Editing an antibody Fv against a bacterial DUF2442 protein

The target is a bacterial DUF2442 domain-containing protein: MDYIPVVIDATYLSDYKIKIIFDNGEKKIADCYKWLQGDIFEPLKSLDYFKKFFVDGWSISWPNGADISPEALYEESELSE

The starting Fv, with heavy chain (HC) and light chain (LC) each numbered sequentially: VH: EVQLVESGGGLIQPGGSLRLSCAASGLDFEYSYMSWVRQAPGKGLEWVSVIWVNLNAYYADSVKGRFTISRDNSKNTLYLQMNSLRAEDTAVYYCARGINGESSWGQGTLVTVSS VL: DIQMTQSPSSLSASVGDRVTITCQASQDFRGLRNWYQQKPGKAPKLLIYDDSILQTGVPSRFSGSGSGTDFTFTISSLQPEDIATYYCQQLTRSSHTFGQGTRLEIK

Folding the sequences together gives this model.
């Protein structure tokens, strides 16, 4: 299977959880807290800043340049529907 | 309040070129994907192009090689450069913005390609 | 480009009727699927996002669902202000294709 994950939409749920919609139609819930390691991710521990994520055309990103790879989101998130 | 205002439409001869602009306000333009959608008089909606925040751009087959979408985040403006225009490009051109399940559309600008 | 086949292309119904519009993609590709309403002389309006999520301010008589390459749009009880053309859309990273539209009129 040659699917290369790409995020096309993301919606905030609660805490550090984001609903991710992938280009193949799959939907998953990412609990992002586990990825908030290191200096660039420290601001994301504030939920007000965490909520500023956006879809950059490949995955989710934050204004300070932090991002989470679409492969990590696909492989390490739980199915939603 | 989100506003999108298209401009640059008009009458042009086949083979000509035209550049459309879409001025955006009331939103975080630099964090949204932007698209162009057109509608020929009396016809349905036809997607034309999208540009993502990372500047990757994609086009409908009917306009590939002739149209170029671009954005200038410092001016909150989306562009559509249309070259080698044909009669079938005659339409109202809408700009649209989508983010997190929301969609905003401008009022459209008319492009007429006629001899 | 993905082809989107929308059925019916036009529809005439009475106030209070249940209206169903169906859209089918040409391939086993299931991107994000939306429904739009367009009234004469106006820009399109997103009604339903991601198969079934109603947008803010959209009446509860509108609904949507999707399965496989098919997705549907329903008005449970048609109102006079629902006269419009309705479009399905399938959105991927590289293609945001619309169906050809369904023109809805009141009998």
């Amino acid at each position: 299977m040659d699917y290369i994950p790409v995020v096309i939409d993301a919606t905030y749920l609660s805490d550090y959880k984001i609903k991710i919609i992938f280009d193949n139609g799959e939907k998953k819930i990412a609990d992002c807290y586990k990825w908030l390691q290191g200096d660039i991710f420290e601001p994301l521990k504030s939920l007000d800043y965490f909520k500023k994520f956006f879809v950059d055309g490949w995955s989710i990103s934050w204004p300070n340049g932090a991002d989470i790879s679409p492969e990590a989101l696909y492989e390490e998130s739980e199915l939603s529907e | 309040e989100v506003q999108l205002v298209e401009s640059g439409g008009g009458l042009i001869q086949p083979g000509g070129s035209l550049r459309l602009s879409c001025a955006a306000s009331g939103l975080d333009f630099e964090y949204s994907y932007m698209s162009w959608v057109r509608q020929a008089p009396g016809k349905g909606l036809e997607w034309v192009s999208v540009i993502w925040v990372n500047l990757n751009a994609y086009y409908a087959d009917s306009v590939k090689g002739r149209f170029t979408i671009s954005r200038d985040n410092s001016k909150n403006t989306l562009y559509l450069q249309m070259n080698s225009l044909r009669a079938e490009d005659t339409a109202v051109y809408y700009c649209a913005r989508g983010i997190n399940g929301e969609s905003s559309w401008g009022q459209g600008t008319l492009v007429t390609v006629s001899s | 480009d993905i082809q989107m086949t929308q059925s019916p292309s036009s529809l005439s119904a009475s106030v209070g009727d249940r209206v169903t519009i169906t859209c089918q993609a040409s391939q086993d590709f299931r991107g994000l699927r939306n429904w739009y309403q367009q009234k004469p002389g106006k820009a399109p309006k997103l009604l339903i996002y991601d198969d079934s999520i109603l947008q803010t301010g959209v009446p509860s008589r509108f609904s949507g669902s999707g399965s496989g390459t098919d997705f549907t749009f329903t008005i449970s009880s048609l109102q006079p202000e629902d006269i419009a053309t309705y479009y399905c859309q399938q959105l991927t990273r590289s293609s945001h294709t619309f169906g050809q539209g369904t023109r809805l009129e009141i009998k």

All structures and binding changes here are computed predictions, not measurements.

The first step is LC L91R, in CDR-L3, where the leucine rests against target I8. The edit appears beneficial to predicted binding and is carried forward in the running best. The arginine only grazes I8, but HC Y33 gains a hydrogen bond to target D9, while HC N100 now lies against target F53 and hydrogen-bonds to its backbone. The benefit may therefore be indirect, through how the heavy chain sits.

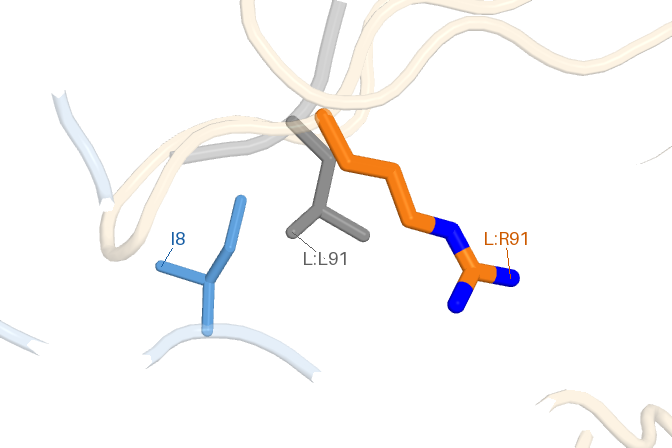
LC L91R beside target I8, with the old side chain gray, the new one orange and target residues blue. Dashes in these pictures mark polar contacts in a single prediction; the text follows the consensus of the predictions, so the two can differ.

Next comes HC W52F + HC V53P, in CDR-H2. The tryptophan covers target I8, V55 and G57, and the valine meets target F54 and D56. This binder is predicted to stick less well than the running best, which stays. The pose shifts: HC F52 touches target D56 and G57, HC P53 keeps only target F54, and the backbone-to-backbone hydrogen bond between HC N54 and target D56 disappears. A smaller ring or a stiffer loop could be responsible.

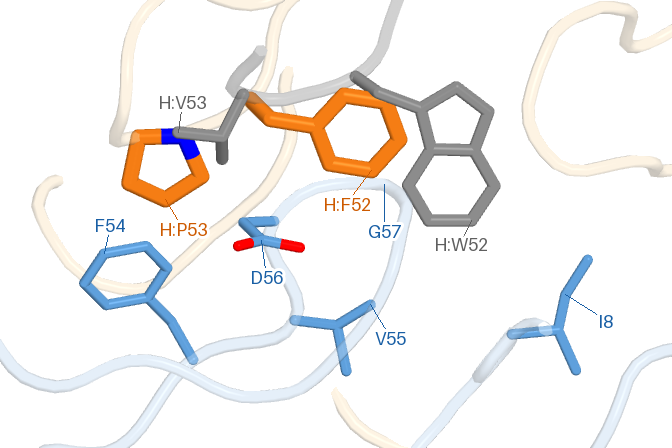
HC W52F + HC V53P with target I8, F54, V55, D56 and G57.

HC N100G + LC R93Q edits both CDR3 loops. The asparagine holds target F53, while the arginine lies on target V6 and hydrogen-bonds to the backbone of target D23. With these edits, modelled binding appears greatly diminished, so both are dropped. No reliable pose emerges. Glycine has no side chain to offer, and glutamine is shorter than arginine and uncharged, so either loss could matter.

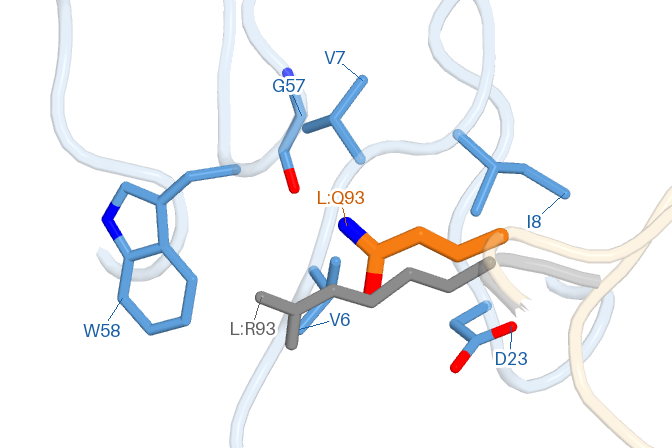
LC R93Q overlaid on the earlier design's pose, with target V6, V7, I8, D23, G57 and W58.

In LC D50Y + LC R91S, the CDR-L2 aspartate forms salt bridges with target K19 and K27 and touches target I21, while the arginine brushes target I8. The variant is predicted to be far less able to bind and is discarded. Its placement is uncertain. Removing a negative charge from between lysines is a plausible cause, though the arginine from the first step is lost too.

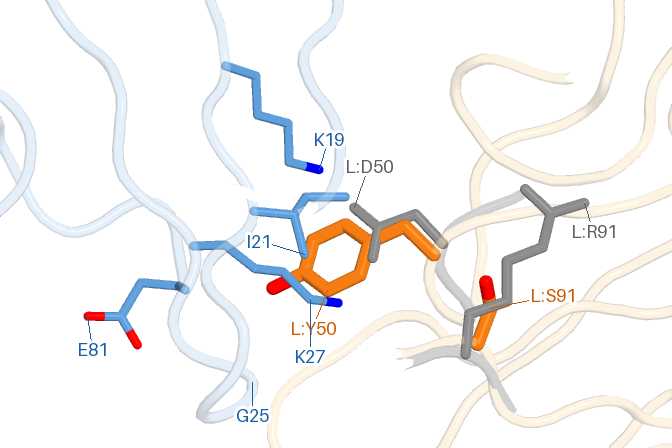
LC D50Y + LC R91S overlaid on the earlier design's pose, with target K19, I21, G25, K27 and E81.

HC Y31K + HC N100A replaces a CDR-H1 tyrosine lying on target F54 and P63, along with the asparagine at target F53. The pair appears highly detrimental to predicted binding and is not kept. The model finds no convincing complex. Lysine probably suits that nonpolar patch less than an aromatic ring does, and alanine cannot make side-chain hydrogen bonds, but the effects cannot be separated.

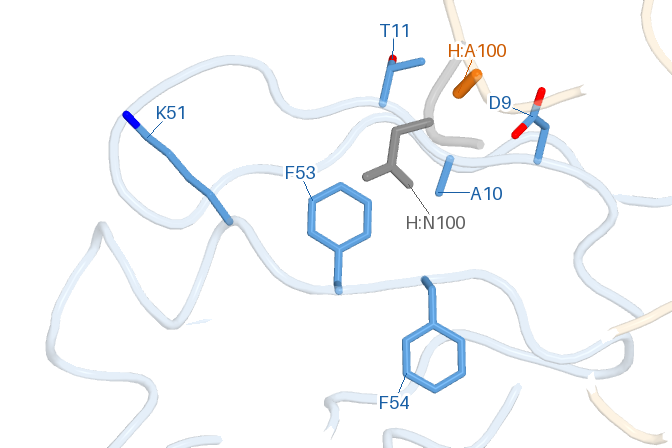
HC N100A overlaid on the earlier design's pose, with target D9, A10, T11, K51, F53 and F54.

The next step is HC G101D + LC D51S. The CDR-H3 glycine skims target D9, A10 and T11, and the CDR-L2 aspartate forms a salt bridge with target K27. This binder is expected to stick far worse than the running best, so it is set aside. With no dependable pose, the explanation is tentative: one edit puts a negative charge near target D9, while the other removes one that complemented a lysine.

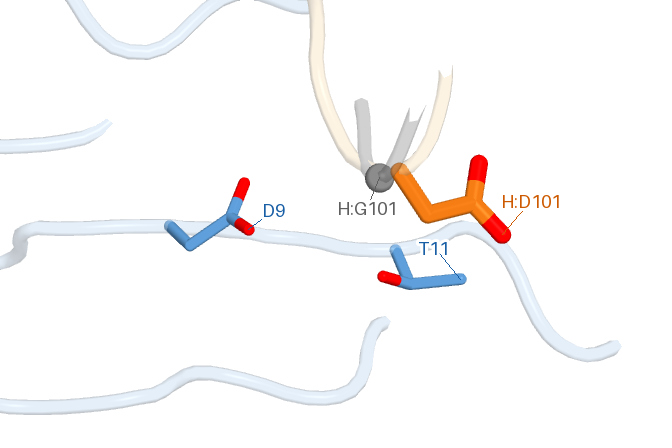
HC G101D with target D9 and T11.

HC W52F is now tried alone, replacing the tryptophan over target I8, V55 and G57. In its presence, computed binding appears diminished, and the tryptophan stays. Phenylalanine retains only target G57, suggesting that the larger double ring is needed to span this surface. This edit could thus explain the earlier setback without any harm from the proline.

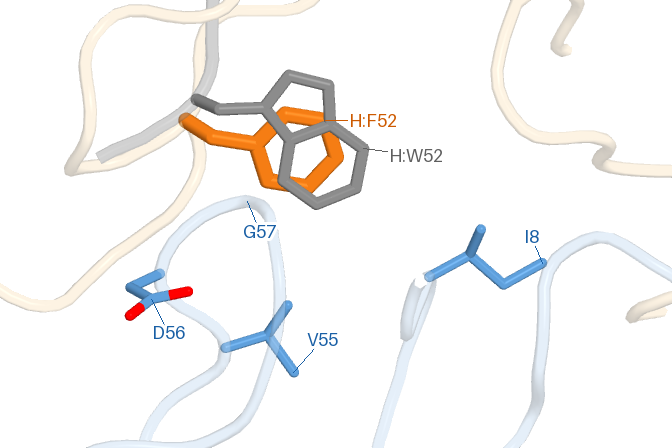
HC W52F with target I8, V55, D56 and G57.

HC N54Q + LC T92K follows. The CDR-H2 asparagine nestles against target D56 and hydrogen-bonds to its backbone, while the CDR-L3 threonine lightly touches target I8 and D23. The variant is predicted to leave the Fv much less able to bind and is rejected. No pose is trustworthy. Glutamine may be too long for the asparagine's hydrogen-bond geometry, or lysine may crowd the neighboring surface.

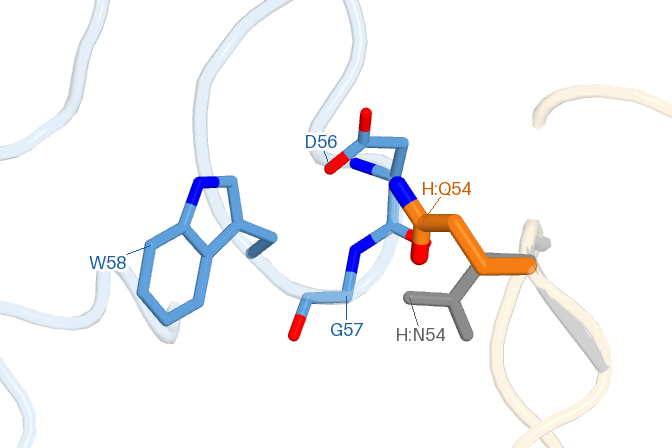
HC N54Q overlaid on the earlier design's pose, with target D56, G57 and W58.

HC Y33T + LC D50S changes the CDR-H1 tyrosine that hydrogen-bonds to target D9 and the aspartate paired with target K19 and K27. The combination appears severely detrimental to modelled binding and is dropped. Again the complex is poorly defined. Threonine probably cannot reach as far as tyrosine, and serine lacks the charge. Both replacements of LC D50 have fared badly, though each came with another edit.

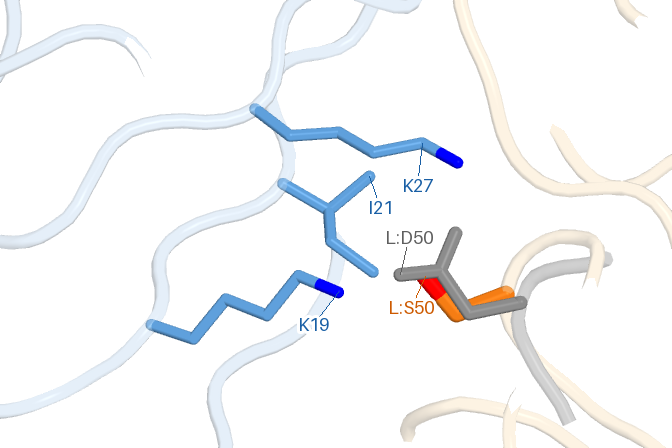
LC D50S overlaid on the earlier design's pose, with target K19, I21 and K27.

In HC V53P + HC G98H, the valine sits against target F54 and D56, and the CDR-H3 glycine has no consistent target contact. This binder is predicted to stick far better than the running best and takes its place. Proline keeps the valine's partners, and histidine makes no lasting contact either. HC Y33 now packs against target D9, and HC W52 extends to target D56. Both edits restrict backbone freedom and may steady their loops, but neither can be credited alone.

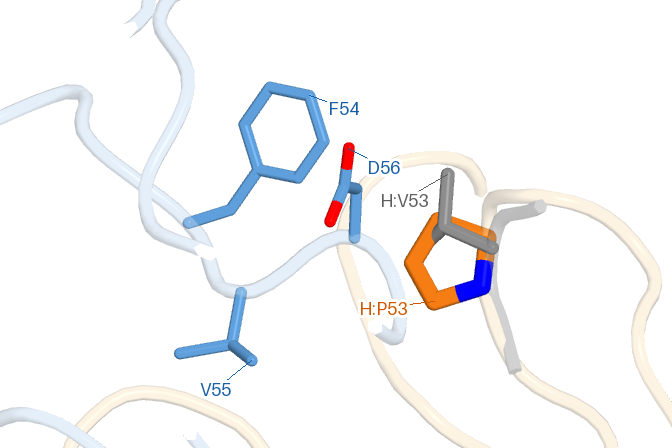
HC V53P with target F54, V55 and D56.

HC G101L + LC I53Q alters the glycine near target D9, A10 and T11, and a CDR-L2 isoleucine that just reaches target K19. With both present, predicted binding appears sharply diminished, and neither is kept. The leucine touches target D9, T11 and I21 and makes a backbone hydrogen bond to D9, while the glutamine has no steady partner. However, HC Y33 loses its packing against target D9, HC N100 against target F53, and LC Y49 against target T11. The added bulk may displace more useful contacts than it creates.

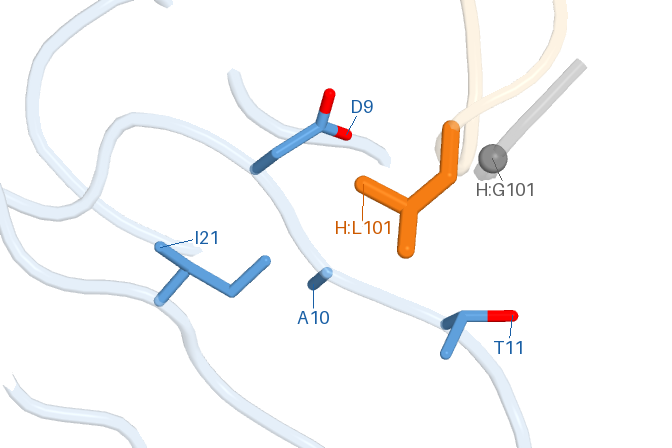
HC G101L with target D9, A10, T11 and I21.

HC I99Q replaces a CDR-H3 isoleucine in faint contact with target F54. The variant is predicted to be about as able to bind, so the running best is unchanged. Glutamine brushes target F53 and F54, while HC N100 trades its packing on F53 for a hydrogen bond to the backbone of target Y12. Such a peripheral position seems to accept either a nonpolar or a polar side chain.

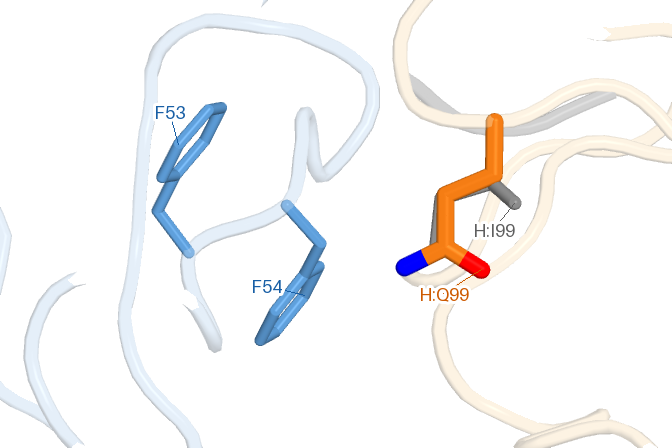
HC I99Q with target F53 and F54.

HC P53V + LC R91L restores two starting residues while retaining HC H98. The proline lies on target F54 and D56, and the arginine grazes target I8 and D9. The reversal appears strongly detrimental to computed binding and is discarded. Valine keeps only target D56, and leucine hardly reaches target I8. HC W52 loses target V55 and D56, and HC Y33 no longer packs against target D9. Evidently the histidine cannot sustain the predicted gain without at least one of the other edits.

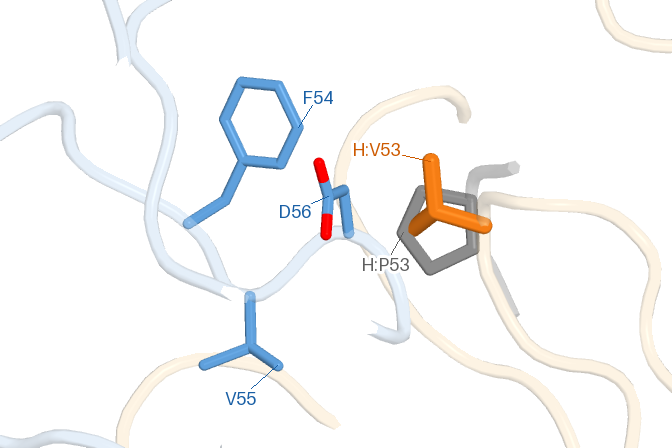
HC P53V with target F54, V55 and D56.

LC D51T changes only the aspartate that forms a salt bridge with target K27. This binder is expected to stick far worse than the running best, so the aspartate remains. Threonine finds no stable contact, and packing is also lost between LC D50 and target I21, LC Y49 and target T11, and HC N100 and target F53. The charge pair probably helps seat the surrounding interface, consistent with the earlier variant containing serine here.

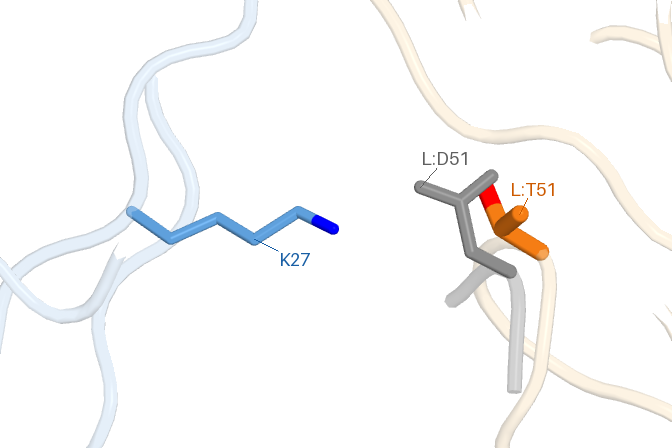
LC D51T with target K27.

HC W52Y replaces the tryptophan, which now spans target I8, V55, D56 and G57. In its presence, modelled binding appears diminished, and the edit is dropped. Like phenylalanine, tyrosine keeps only target G57, and a new contact between HC P53 and target V55 does not compensate. Ring size seems to matter more here than an added hydroxyl.

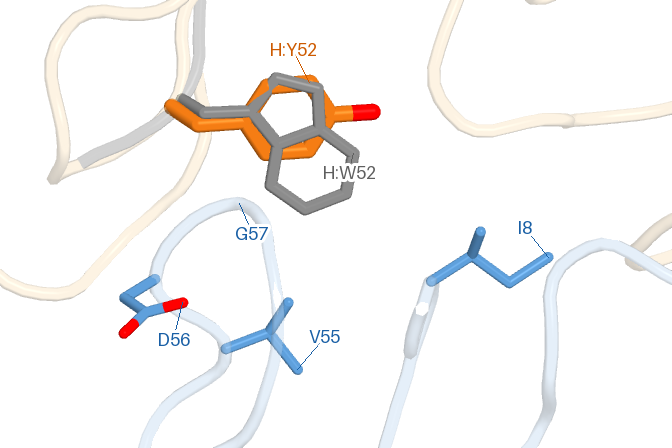
HC W52Y with target I8, V55, D56 and G57.

The best design overall carries LC L91R + HC V53P + HC G98H. It has a confidently modelled interface and is predicted to bind far better than the starting Fv.

Its sequence is: VH: EVQLVESGGGLIQPGGSLRLSCAASGLDFEYSYMSWVRQAPGKGLEWVSVIWPNLNAYYADSVKGRFTISRDNSKNTLYLQMNSLRAEDTAVYYCARHINGESSWGQGTLVTVSS VL: DIQMTQSPSSLSASVGDRVTITCQASQDFRGLRNWYQQKPGKAPKLLIYDDSILQTGVPSRFSGSGSGTDFTFTISSLQPEDIATYYCQQRTRSSHTFGQGTRLEIK

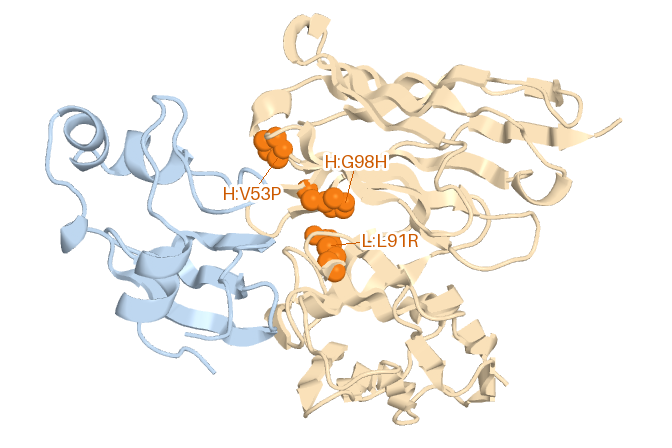
The whole final complex, with the target pale blue, the binder pale orange and side chains that differ from the start as orange spheres.

For this target, the predictions favor acidic side chains at LC 50 and 51 facing target K19 and K27, and tryptophan at HC 52 across target I8 and V55 to G57. These preferences are clearest for LC D51 and HC W52, which were edited alone. Arginine at LC 91 is also favored despite little direct contact, as is proline at HC 53 together with histidine at HC 98.

The rest of the modelled interface uses tyrosines at HC 33 and LC 49 to hydrogen-bond to target D9, with LC L32 packed alongside. HC Y31 covers target F54 and P63, asparagines at HC 54 and 100 meet target D56 and F53, and LC R93 reaches target V6 and D23. These look worth keeping, although none was tested singly. HC 99 tolerates glutamine. The predictions argue against neutralizing the CDR-L2 aspartates, shrinking the HC 52 ring and, less certainly, adding bulk or negative charge at HC G101 beside target D9.